# A nanobody against a folate pathway kinase, mutation by mutation

An aspartate sits on a strand of the target, its negative charge surprisingly close to a cluster of hydrophobic and aromatic side chains. Nearby run loops rich in proline. This mixed surface belongs to 2-amino-4-hydroxy-6-hydroxymethyldihydropteridine diphosphokinase, a folate synthesis enzyme, from Candidatus Hakubella thermalkaliphila.

Target sequence: MAKADREWCGYMAEVYIGLGSNMGDRENYLRRAVAELASRPGVRLLTCSSIYETSPVSPVEQGNYLNMVARIACDLVPLELLTVCEEIEELLGRKETPYVPLGPRPIDLDILLWEDLIYQSPELTIPHPYLTVRRFVLIPLLEIDKNLRLPGGDLLKSYLSELSLDDKVEFYANYDWVSIAHAP

Starting nanobody: EVQLQASGGGLVQAGGSLRLSCAASGRTFNINIMAWFRQAPGKEREFVTAIDWKGGNTSYTDSVKGRFTISRDNAKNTVYLEMNSLKPEDTAVYYCATYEFPGGRPSSLGLGANYWGQGTQVTVSS

Folding the sequences together gives this model.
Amino acid sequence: MAKADREWCGYMAEVYIGLGSNMGDRENYLRRAVAELASRPGVRLLTCSSIYETSPVSPVEQGNYLNMVARIACDLVPLELLTVCEEIEELLGRKETPYVPLGPRPIDLDILLWEDLIYQSPELTIPHPYLTVRRFVLIPLLEIDKNLRLPGGDLLKSYLSELSLDDKVEFYANYDWVSIAHAP
Amino acid sequence: EVQLQASGGGLVQAGGSLRLSCAASGRTFNINIMAWFRQAPGKEREFVTAIDWKGGNTSYTDSVKGRFTISRDNAKNTVYLEMNSLKPEDTAVYYCATYEFPGGRPSSLGLGANYWGQGTQVTVSS
Repeated sequence: MAKADREWCGYMAEVYIGLGSNMGDRENYLRRAVAELASRPGVRLLTCSSIYETSPVSPVEQGNYLNMVARIACDLVPLELLTVCEEIEELLGRKETPYVPLGPRPIDLDILLWEDLIYQSPELTIPHPYLTVRRFVLIPLLEIDKNLRLPGGDLLKSYLSELSLDDKVEFYANYDWVSIAHAP
Repeated sequence: EVQLQASGGGLVQAGGSLRLSCAASGRTFNINIMAWFRQAPGKEREFVTAIDWKGGNTSYTDSVKGRFTISRDNAKNTVYLEMNSLKPEDTAVYYCATYEFPGGRPSSLGLGANYWGQGTQVTVSS
């Protein structure tokens, strides 16, 4: 009983995915990305944050982002989930939209946090290196779980309180993404 | 620990051409993007052009499209900016910069570490 419960819990980890769009129909890109993610084998959508409108972090003049965070249950290994994220980005527009260095993008998916996992490879670092230095990441993360911690035990809210308020991070919309993602 | 050396600036008459180069040295294997910026007297530094190191895709600010061309030589860790049909408005100190992304991929979370070179002066006389 307890051993089977622990194996199942260890088989399905809770993972946080950052989603962002600042090109085209930004809200529609987010909706399609969440739906694609939720449909993938080994991934179950648990909850999503509100959507926030945020300032781009780039030297190239471009439009504001819509940013959000999804919490998923996942039985994939880190590089497999990265592949899923990359496939969704390709499917939704990166292939048909010319890549512009430093410019706007239709959709980005980023692995932010994976329970207490510390993972490092040339392709992927978990927790995400910019997790604690971006208000537009921390705000939706802490909307989902205000007591969220880094693998070392530090509270994420402590990092948010230390960041400058110069960047725009404004509430945009809130949807029931779990119901929307599973709609026929 | 990436060092950038920009060169090739000078004085040129309107309608003329110049070629800038920016050589990278030190720990260069993590470079994802190289870019040119410029700063005119009394103005803020502005983006001019960028090239992604791996795929060779380019971007340009509108005012230089069709006149400026960025290119790269990965073997020499060098980018070039070919500037044609120069206008007095192009007068500025030109700076090169490098950008690295976590995991080598673009992200809405923004840019990684960046490094800046010394500028090179371009003066376009009428």

Nothing here is measured in a lab: every structure and every effect is a computational prediction. Residues are numbered sequentially along each chain, rather than by an antibody scheme.

The aspartate is the target's Asp110, and the nanobody reaches it with its third binding loop, CDR3. The other binding loops, CDR1 and CDR2, meet the target's loop from Tyr99 to Leu102, while the framework rests against the target's Pro59 and Val60. All mutations are in the nanobody. Each design is compared with the baseline, the best design up to that point.

1. What does L109N, in CDR3, do? Predicted binding is weaker. The nanobody's Leu109 nestles among the target's Asp110, Leu112, His128, Tyr130 and Val137, and its backbone hydrogen-bonds to the target's Arg134. Asparagine holds no lasting contact, and the nanobody docks differently. A polar amide is probably a poor match for this largely hydrophobic pocket.

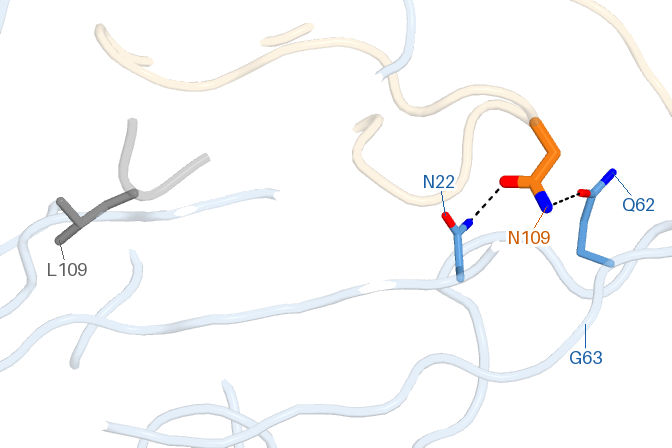
L109N in an overlay near target Asn22, Gln62 and Gly63, with the old side chain gray, the new one orange and the target blue. Here and below, any dashes link polar atoms that lie close in one sampled model; a bond that most other predictions lack is treated as absent in the text.

2. How does Y99T, at the start of CDR3, fare? It brings a large predicted loss. The nanobody's Tyr99 lies against the target's Leu102, whereas the threonine version has no reliable docked position. The ring may both cover that leucine and support CDR3, jobs that a short side chain would struggle to do.

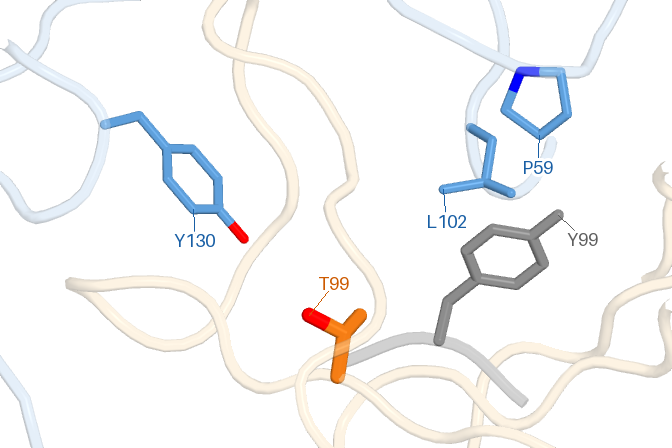
Y99T with target Pro59, Leu102 and Tyr130.

3. What about S59M, in CDR2? Predicted binding is essentially unchanged. Serine touches the target's Pro101 and hydrogen-bonds to its backbone. Methionine gives up the bond but lies against both Val100 and Pro101, apparently an even trade. The baseline keeps its serine.

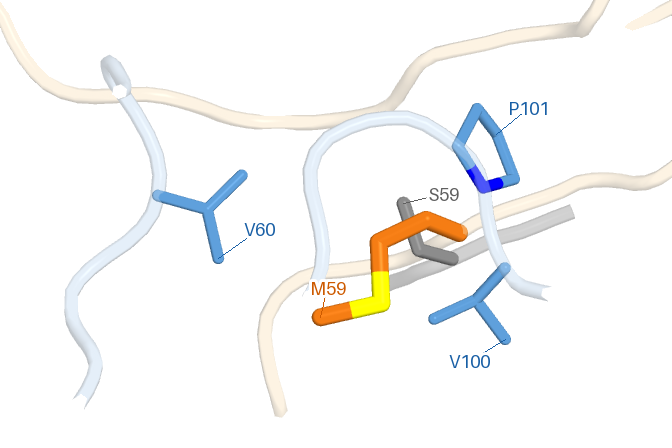
S59M with target Val60, Val100 and Pro101.

4. What happens with L109R? It is predicted to impair binding severely. Leucine's fit in the pocket gives way to a complex that cannot be modelled with confidence. Arginine could in principle pair with the target's Asp110, but burying a long, charged group beside Leu112 and Val137 is likely to be costly.

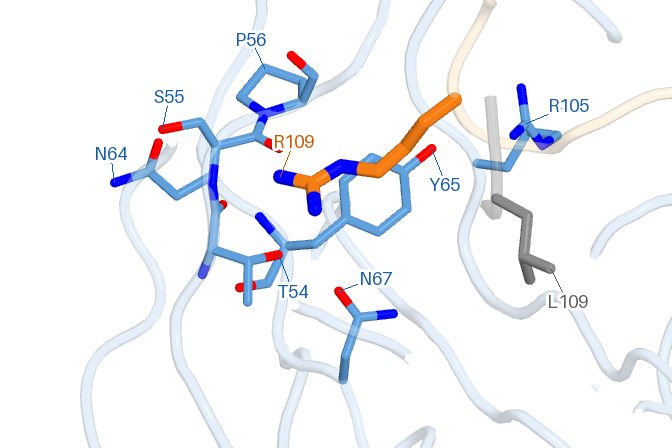
L109R overlaid on the baseline pose, near target Pro56, Tyr65, Asn67 and Arg105.

5. How does G112D, later in CDR3, compare? It is predicted to improve binding. Glycine only grazes the target's Tyr130. Aspartate forms a salt bridge, a pairing of opposite charges, with the target's Arg134, and its backbone hydrogen-bonds to Tyr130. The nanobody's Ser108 also gains a backbone hydrogen bond to the target's Asp110. The charge pairing plausibly helps secure the loop, and this design becomes the baseline.

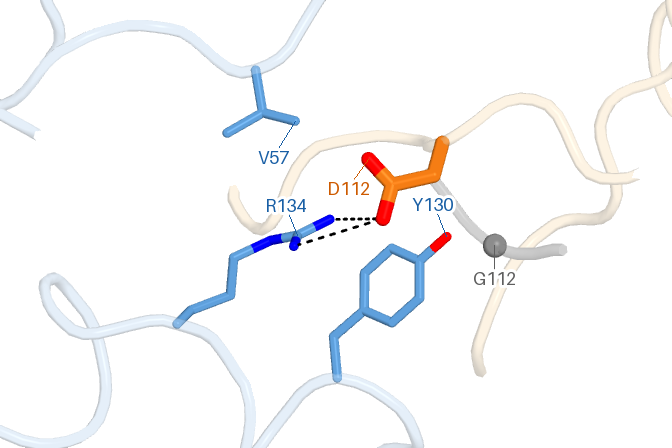
G112D in an overlay with target Val57, Tyr130 and Arg134.

6. What is the effect of L109M? Predicted binding holds level. In this baseline, leucine also reaches the target's Phe136, and methionine reproduces all its contacts, including the backbone bond to Arg134. The pocket seems to accept another hydrophobic side chain of similar bulk. Leucine stays.

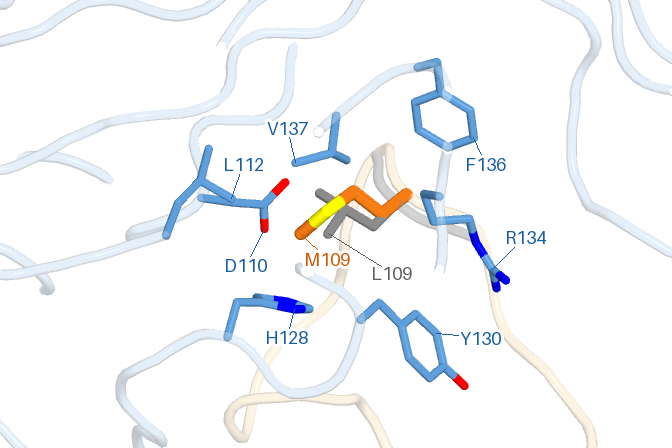
L109M with target Asp110, Leu112, His128, Tyr130, Phe136 and Val137.

7. What comes of pairing I33V in CDR1 with L111F in CDR3? The result is a predicted gain. Valine keeps isoleucine's contacts with the target's Pro101 and Leu102. Phenylalanine preserves leucine's backbone hydrogen bond to the target's Val57 and its contact with Leu102, while extending to the target's Ser58 and Arg105. The nanobody's Phe101 now meets that same Leu102. The broad ring is a tempting explanation, but neither mutation is tested alone. Both enter the baseline.

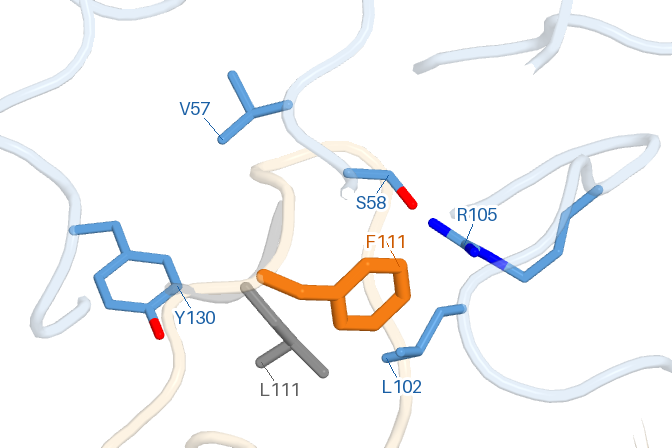
L111F with target Val57, Ser58, Leu102, Arg105 and Tyr130.

8. And V33A with F111A, at the same positions? Predicted binding is much weaker. The nanobody's Ala33 loses hold of the target's Pro101 and Leu102. Its Ala111 merely brushes the target's Val57 and Tyr130, without phenylalanine's packing or backbone bond, and its Asp52 parts from Pro101. Methyl groups are probably too small to fill these spaces, though the loss cannot be divided between them.

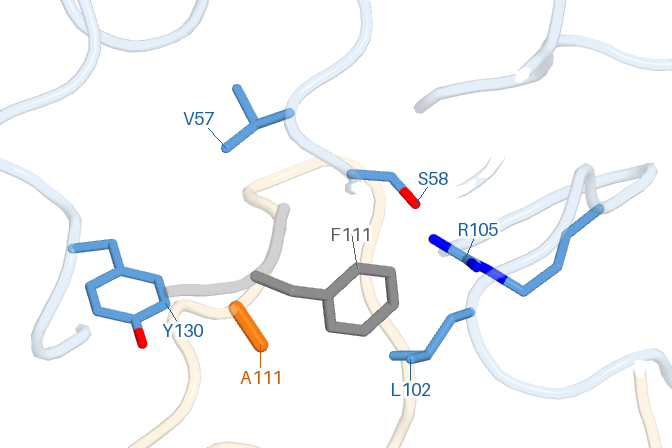
F111A with target Val57, Ser58, Leu102, Arg105 and Tyr130.

9. Where does S107E, in the middle of CDR3, lead? It leads to a steep predicted loss. Serine hydrogen-bonds to the target's Asp110 and, through its backbone, to the target's Arg105. With glutamate, no convincing complex emerges. A longer, negative side chain would likely crowd the spot and repel the aspartate that the hydroxyl suits.

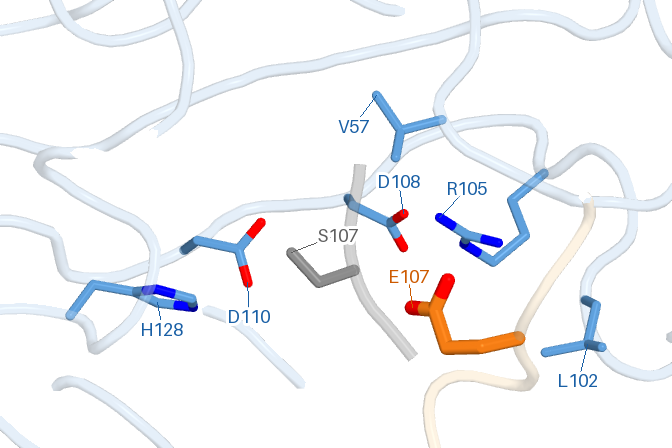
S107E overlaid on the baseline pose, with target Arg105, Asp108, Asp110 and His128.

10. How about S107L? This is predicted to diminish binding sharply. Both of serine's hydrogen bonds disappear, and leucine only skims the target's Asp108, Asp110 and His128. The nanobody's Pro106 loses the target's Arg105, although its Leu109 gains contact with Phe136. Since an uncharged replacement also does badly, serine's small size and hydroxyl seem to be what count.

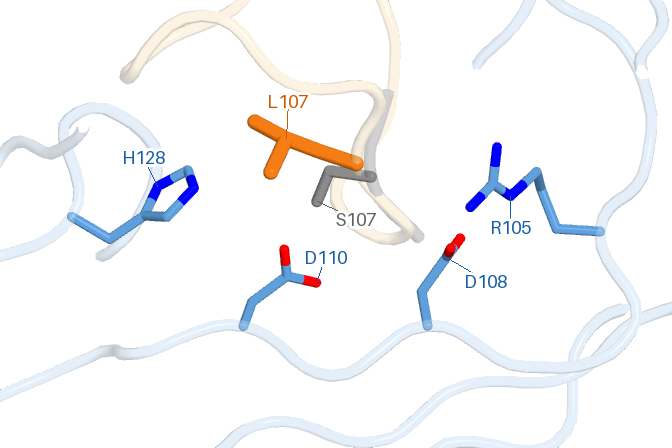
S107L with target Arg105, Asp108, Asp110 and His128.

11. What do G103S and F111L do together in CDR3? They are predicted to impair binding. Serine, like glycine, hardly engages the target around Glu123 and Leu124. Leucine makes only glancing contacts, giving up phenylalanine's backbone bond to the target's Val57 and its packing on Ser58, Leu102 and Arg105. The nanobody's Leu109 again picks up the target's Phe136. The contacts point toward the missing ring, but serine could also be restricting the loop's shape.

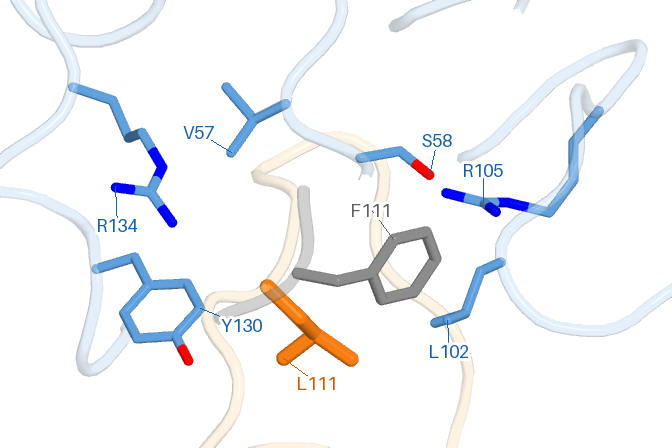
F111L with target Val57, Ser58, Leu102, Arg105, Tyr130 and Arg134.

12. What follows from S59K in CDR2 plus G103Y in CDR3? Predicted binding stays about the same. Lysine trades serine's hydrogen bond for packing along the target's Val60, Val100 and Pro101. Tyrosine goes far beyond glycine's light touch, lying against the target's Leu82, Glu123, Leu124 and His128 and hydrogen-bonding to the backbone of its Ile111. Other hydrogen bonds appear too, but the nanobody's Arg105 loses the target's Leu82 and its salt bridge to Asp110. Gains and losses may cancel, and neither mutation is kept.

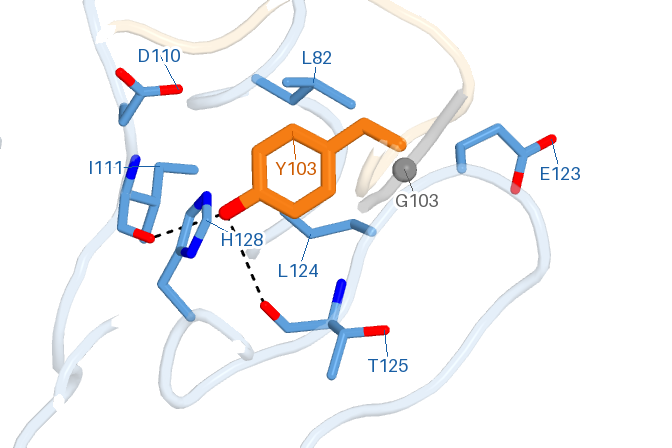
G103Y with target Leu82, Ile111, Glu123, Leu124 and His128.

13. What if L109N is combined with F111L? Predicted binding is far weaker. Neither new residue settles against the target, so both the pocket contacts and the ring's contacts vanish. The nanobody's Ser107 and Ser108 also lose their hydrogen bonds to the target's Asp110 and Asp108, respectively. This stretch of CDR3 seems to grip as a unit.

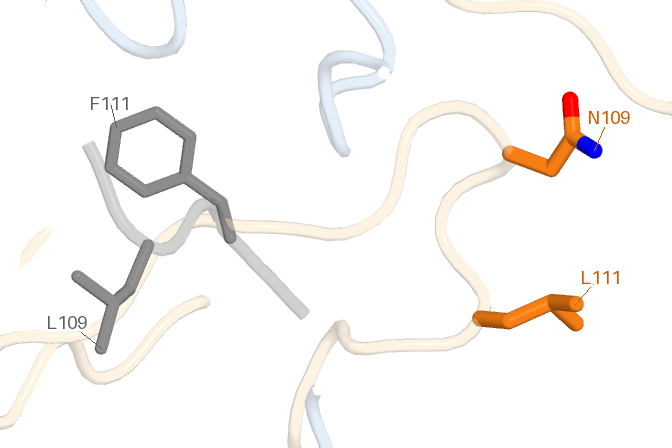
L109N and F111L, with the baseline nanobody overlaid on the new pose.

14. What does L109T bring? The predicted loss is large. Where leucine spans the pocket from the target's Leu112 to Tyr130, threonine leaves the nanobody's placement uncertain. Shorter, partly polar and branched close to the backbone, it probably cannot fill the same space.

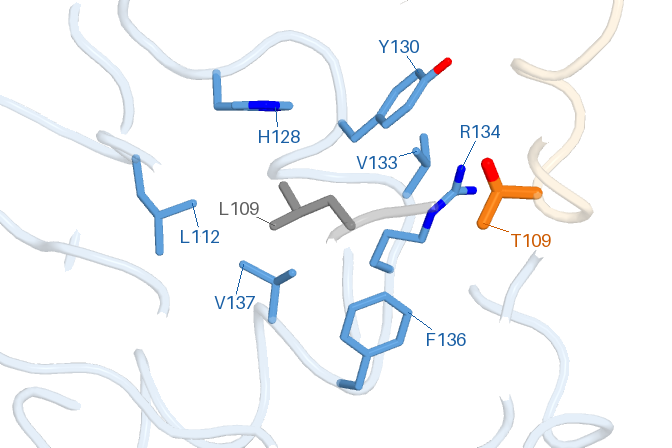
L109T overlaid on the baseline pose, with target Leu112, His128, Tyr130, Phe136 and Val137.

15. How does L109A turn out? It is predicted to diminish binding greatly. Alanine leaves leucine's pocket for the target's Gly20 and Asp108, hydrogen-bonding to the latter through its backbone. The whole nanobody shifts, making new framework contacts while its Val33 loses the target's Pro101 and Leu102, and its Phe37 loses Pro59. Being nonpolar appears insufficient without enough bulk.

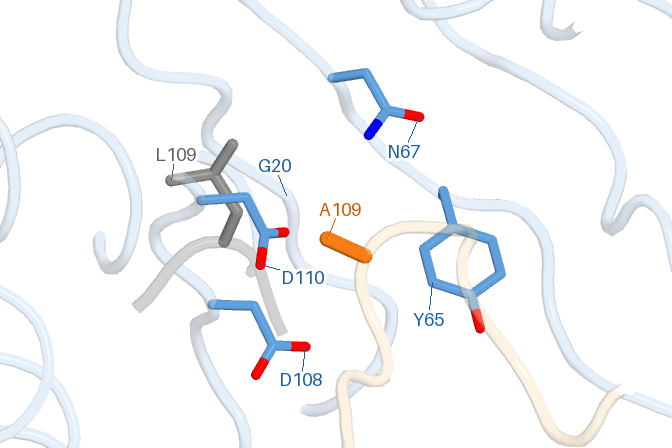
L109A in an overlay with target Gly20, Tyr65, Asn67, Asp108 and Asp110.

16. What about L109G together with F111P? The pair produces a major predicted loss. Neither position retains any stable hold on the target. As the nanobody moves, its Arg105 loses the target's Leu82, a salt bridge to Glu86 and a hydrogen bond to the backbone of the target's Leu109. Glycine has no side chain to bury, and proline lacks a backbone hydrogen to donate, so either could contribute.

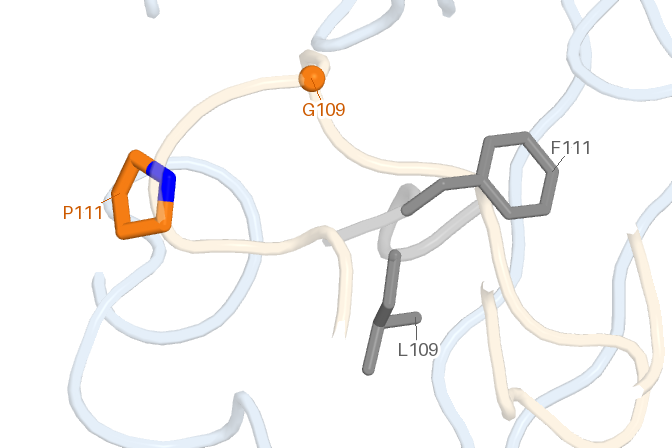
L109G and F111P, with the baseline nanobody overlaid on the new pose.

17. What is the outcome of L109E? Predicted binding is very much weaker. The well-seated leucine is gone, and no dependable binding arrangement is found. Glutamate would bring a negative charge into hydrophobic surroundings, next to the target's Asp110. With arginine also doing poorly here, the pocket seems to disfavor either charge.

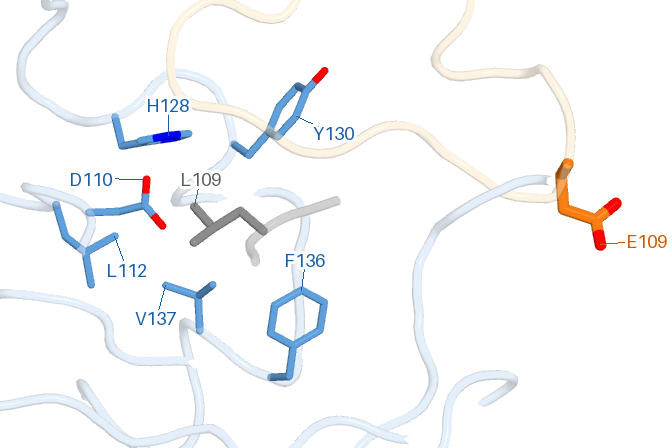
L109E overlaid on the baseline pose, with target Asp110, Leu112, His128, Tyr130 and Val137.

18. What does D52E, in CDR2, do? It is predicted to boost binding. Aspartate touches the target's Tyr99 and Pro101, while the longer glutamate touches only that tyrosine. The nanobody's Asn57 takes up contact with Pro101, its Val33 lets go of it, and its Arg105 parts from the target's Leu82. These exchanges do not clearly explain the gain. Glutamate joins the baseline.

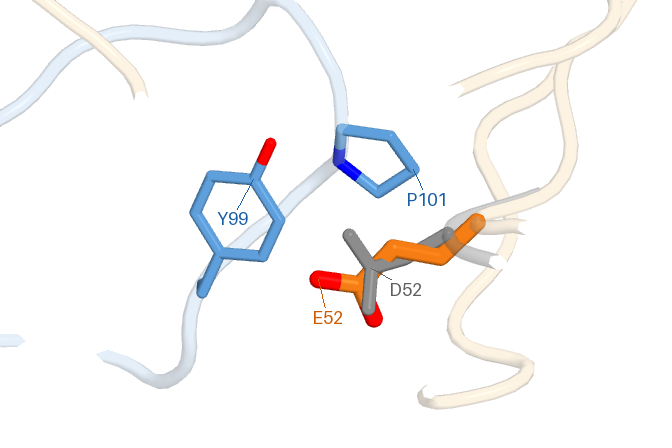
D52E with target Tyr99 and Pro101.

That design is the best overall, carrying I33V, D52E, L111F and G112D. Its interface is modelled with confidence, and its predicted binding is much stronger than that of the starting nanobody.

Final nanobody: EVQLQASGGGLVQAGGSLRLSCAASGRTFNINVMAWFRQAPGKEREFVTAIEWKGGNTSYTDSVKGRFTISRDNAKNTVYLEMNSLKPEDTAVYYCATYEFPGGRPSSLGFDANYWGQGTQVTVSS

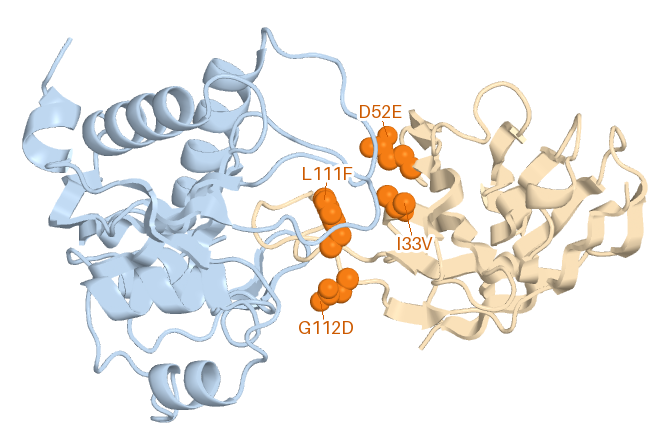
The final complex, with the target pale blue, the nanobody pale orange and the side chains that differ from the start as orange spheres.

So what does this target want from a binder? The predictions favor an interface carried by CDR3. Nanobody position 109 needs a sizeable hydrophobic side chain, leucine or methionine, for the pocket around the target's Leu112, His128, Tyr130 and Val137. Position 107 suits a small hydrogen-bond donor facing the target's Asp110, and position 112 suits an acid facing Arg134. The nanobody's Arg105, never itself mutated, pairs with the target's Glu86, Glu89 and Asp110.

Around the target's Leu102, the predictions favor hydrophobic cover: tyrosine at nanobody position 99 and, on the evidence of paired mutations, phenylalanine at 111 with valine at 33. In CDR2, glutamate is preferred to aspartate at 52, while 59 is forgiving. They argue against small, polar or charged residues at 109, bulky or acidic ones at 107, and trimming the rings at 99 and 111.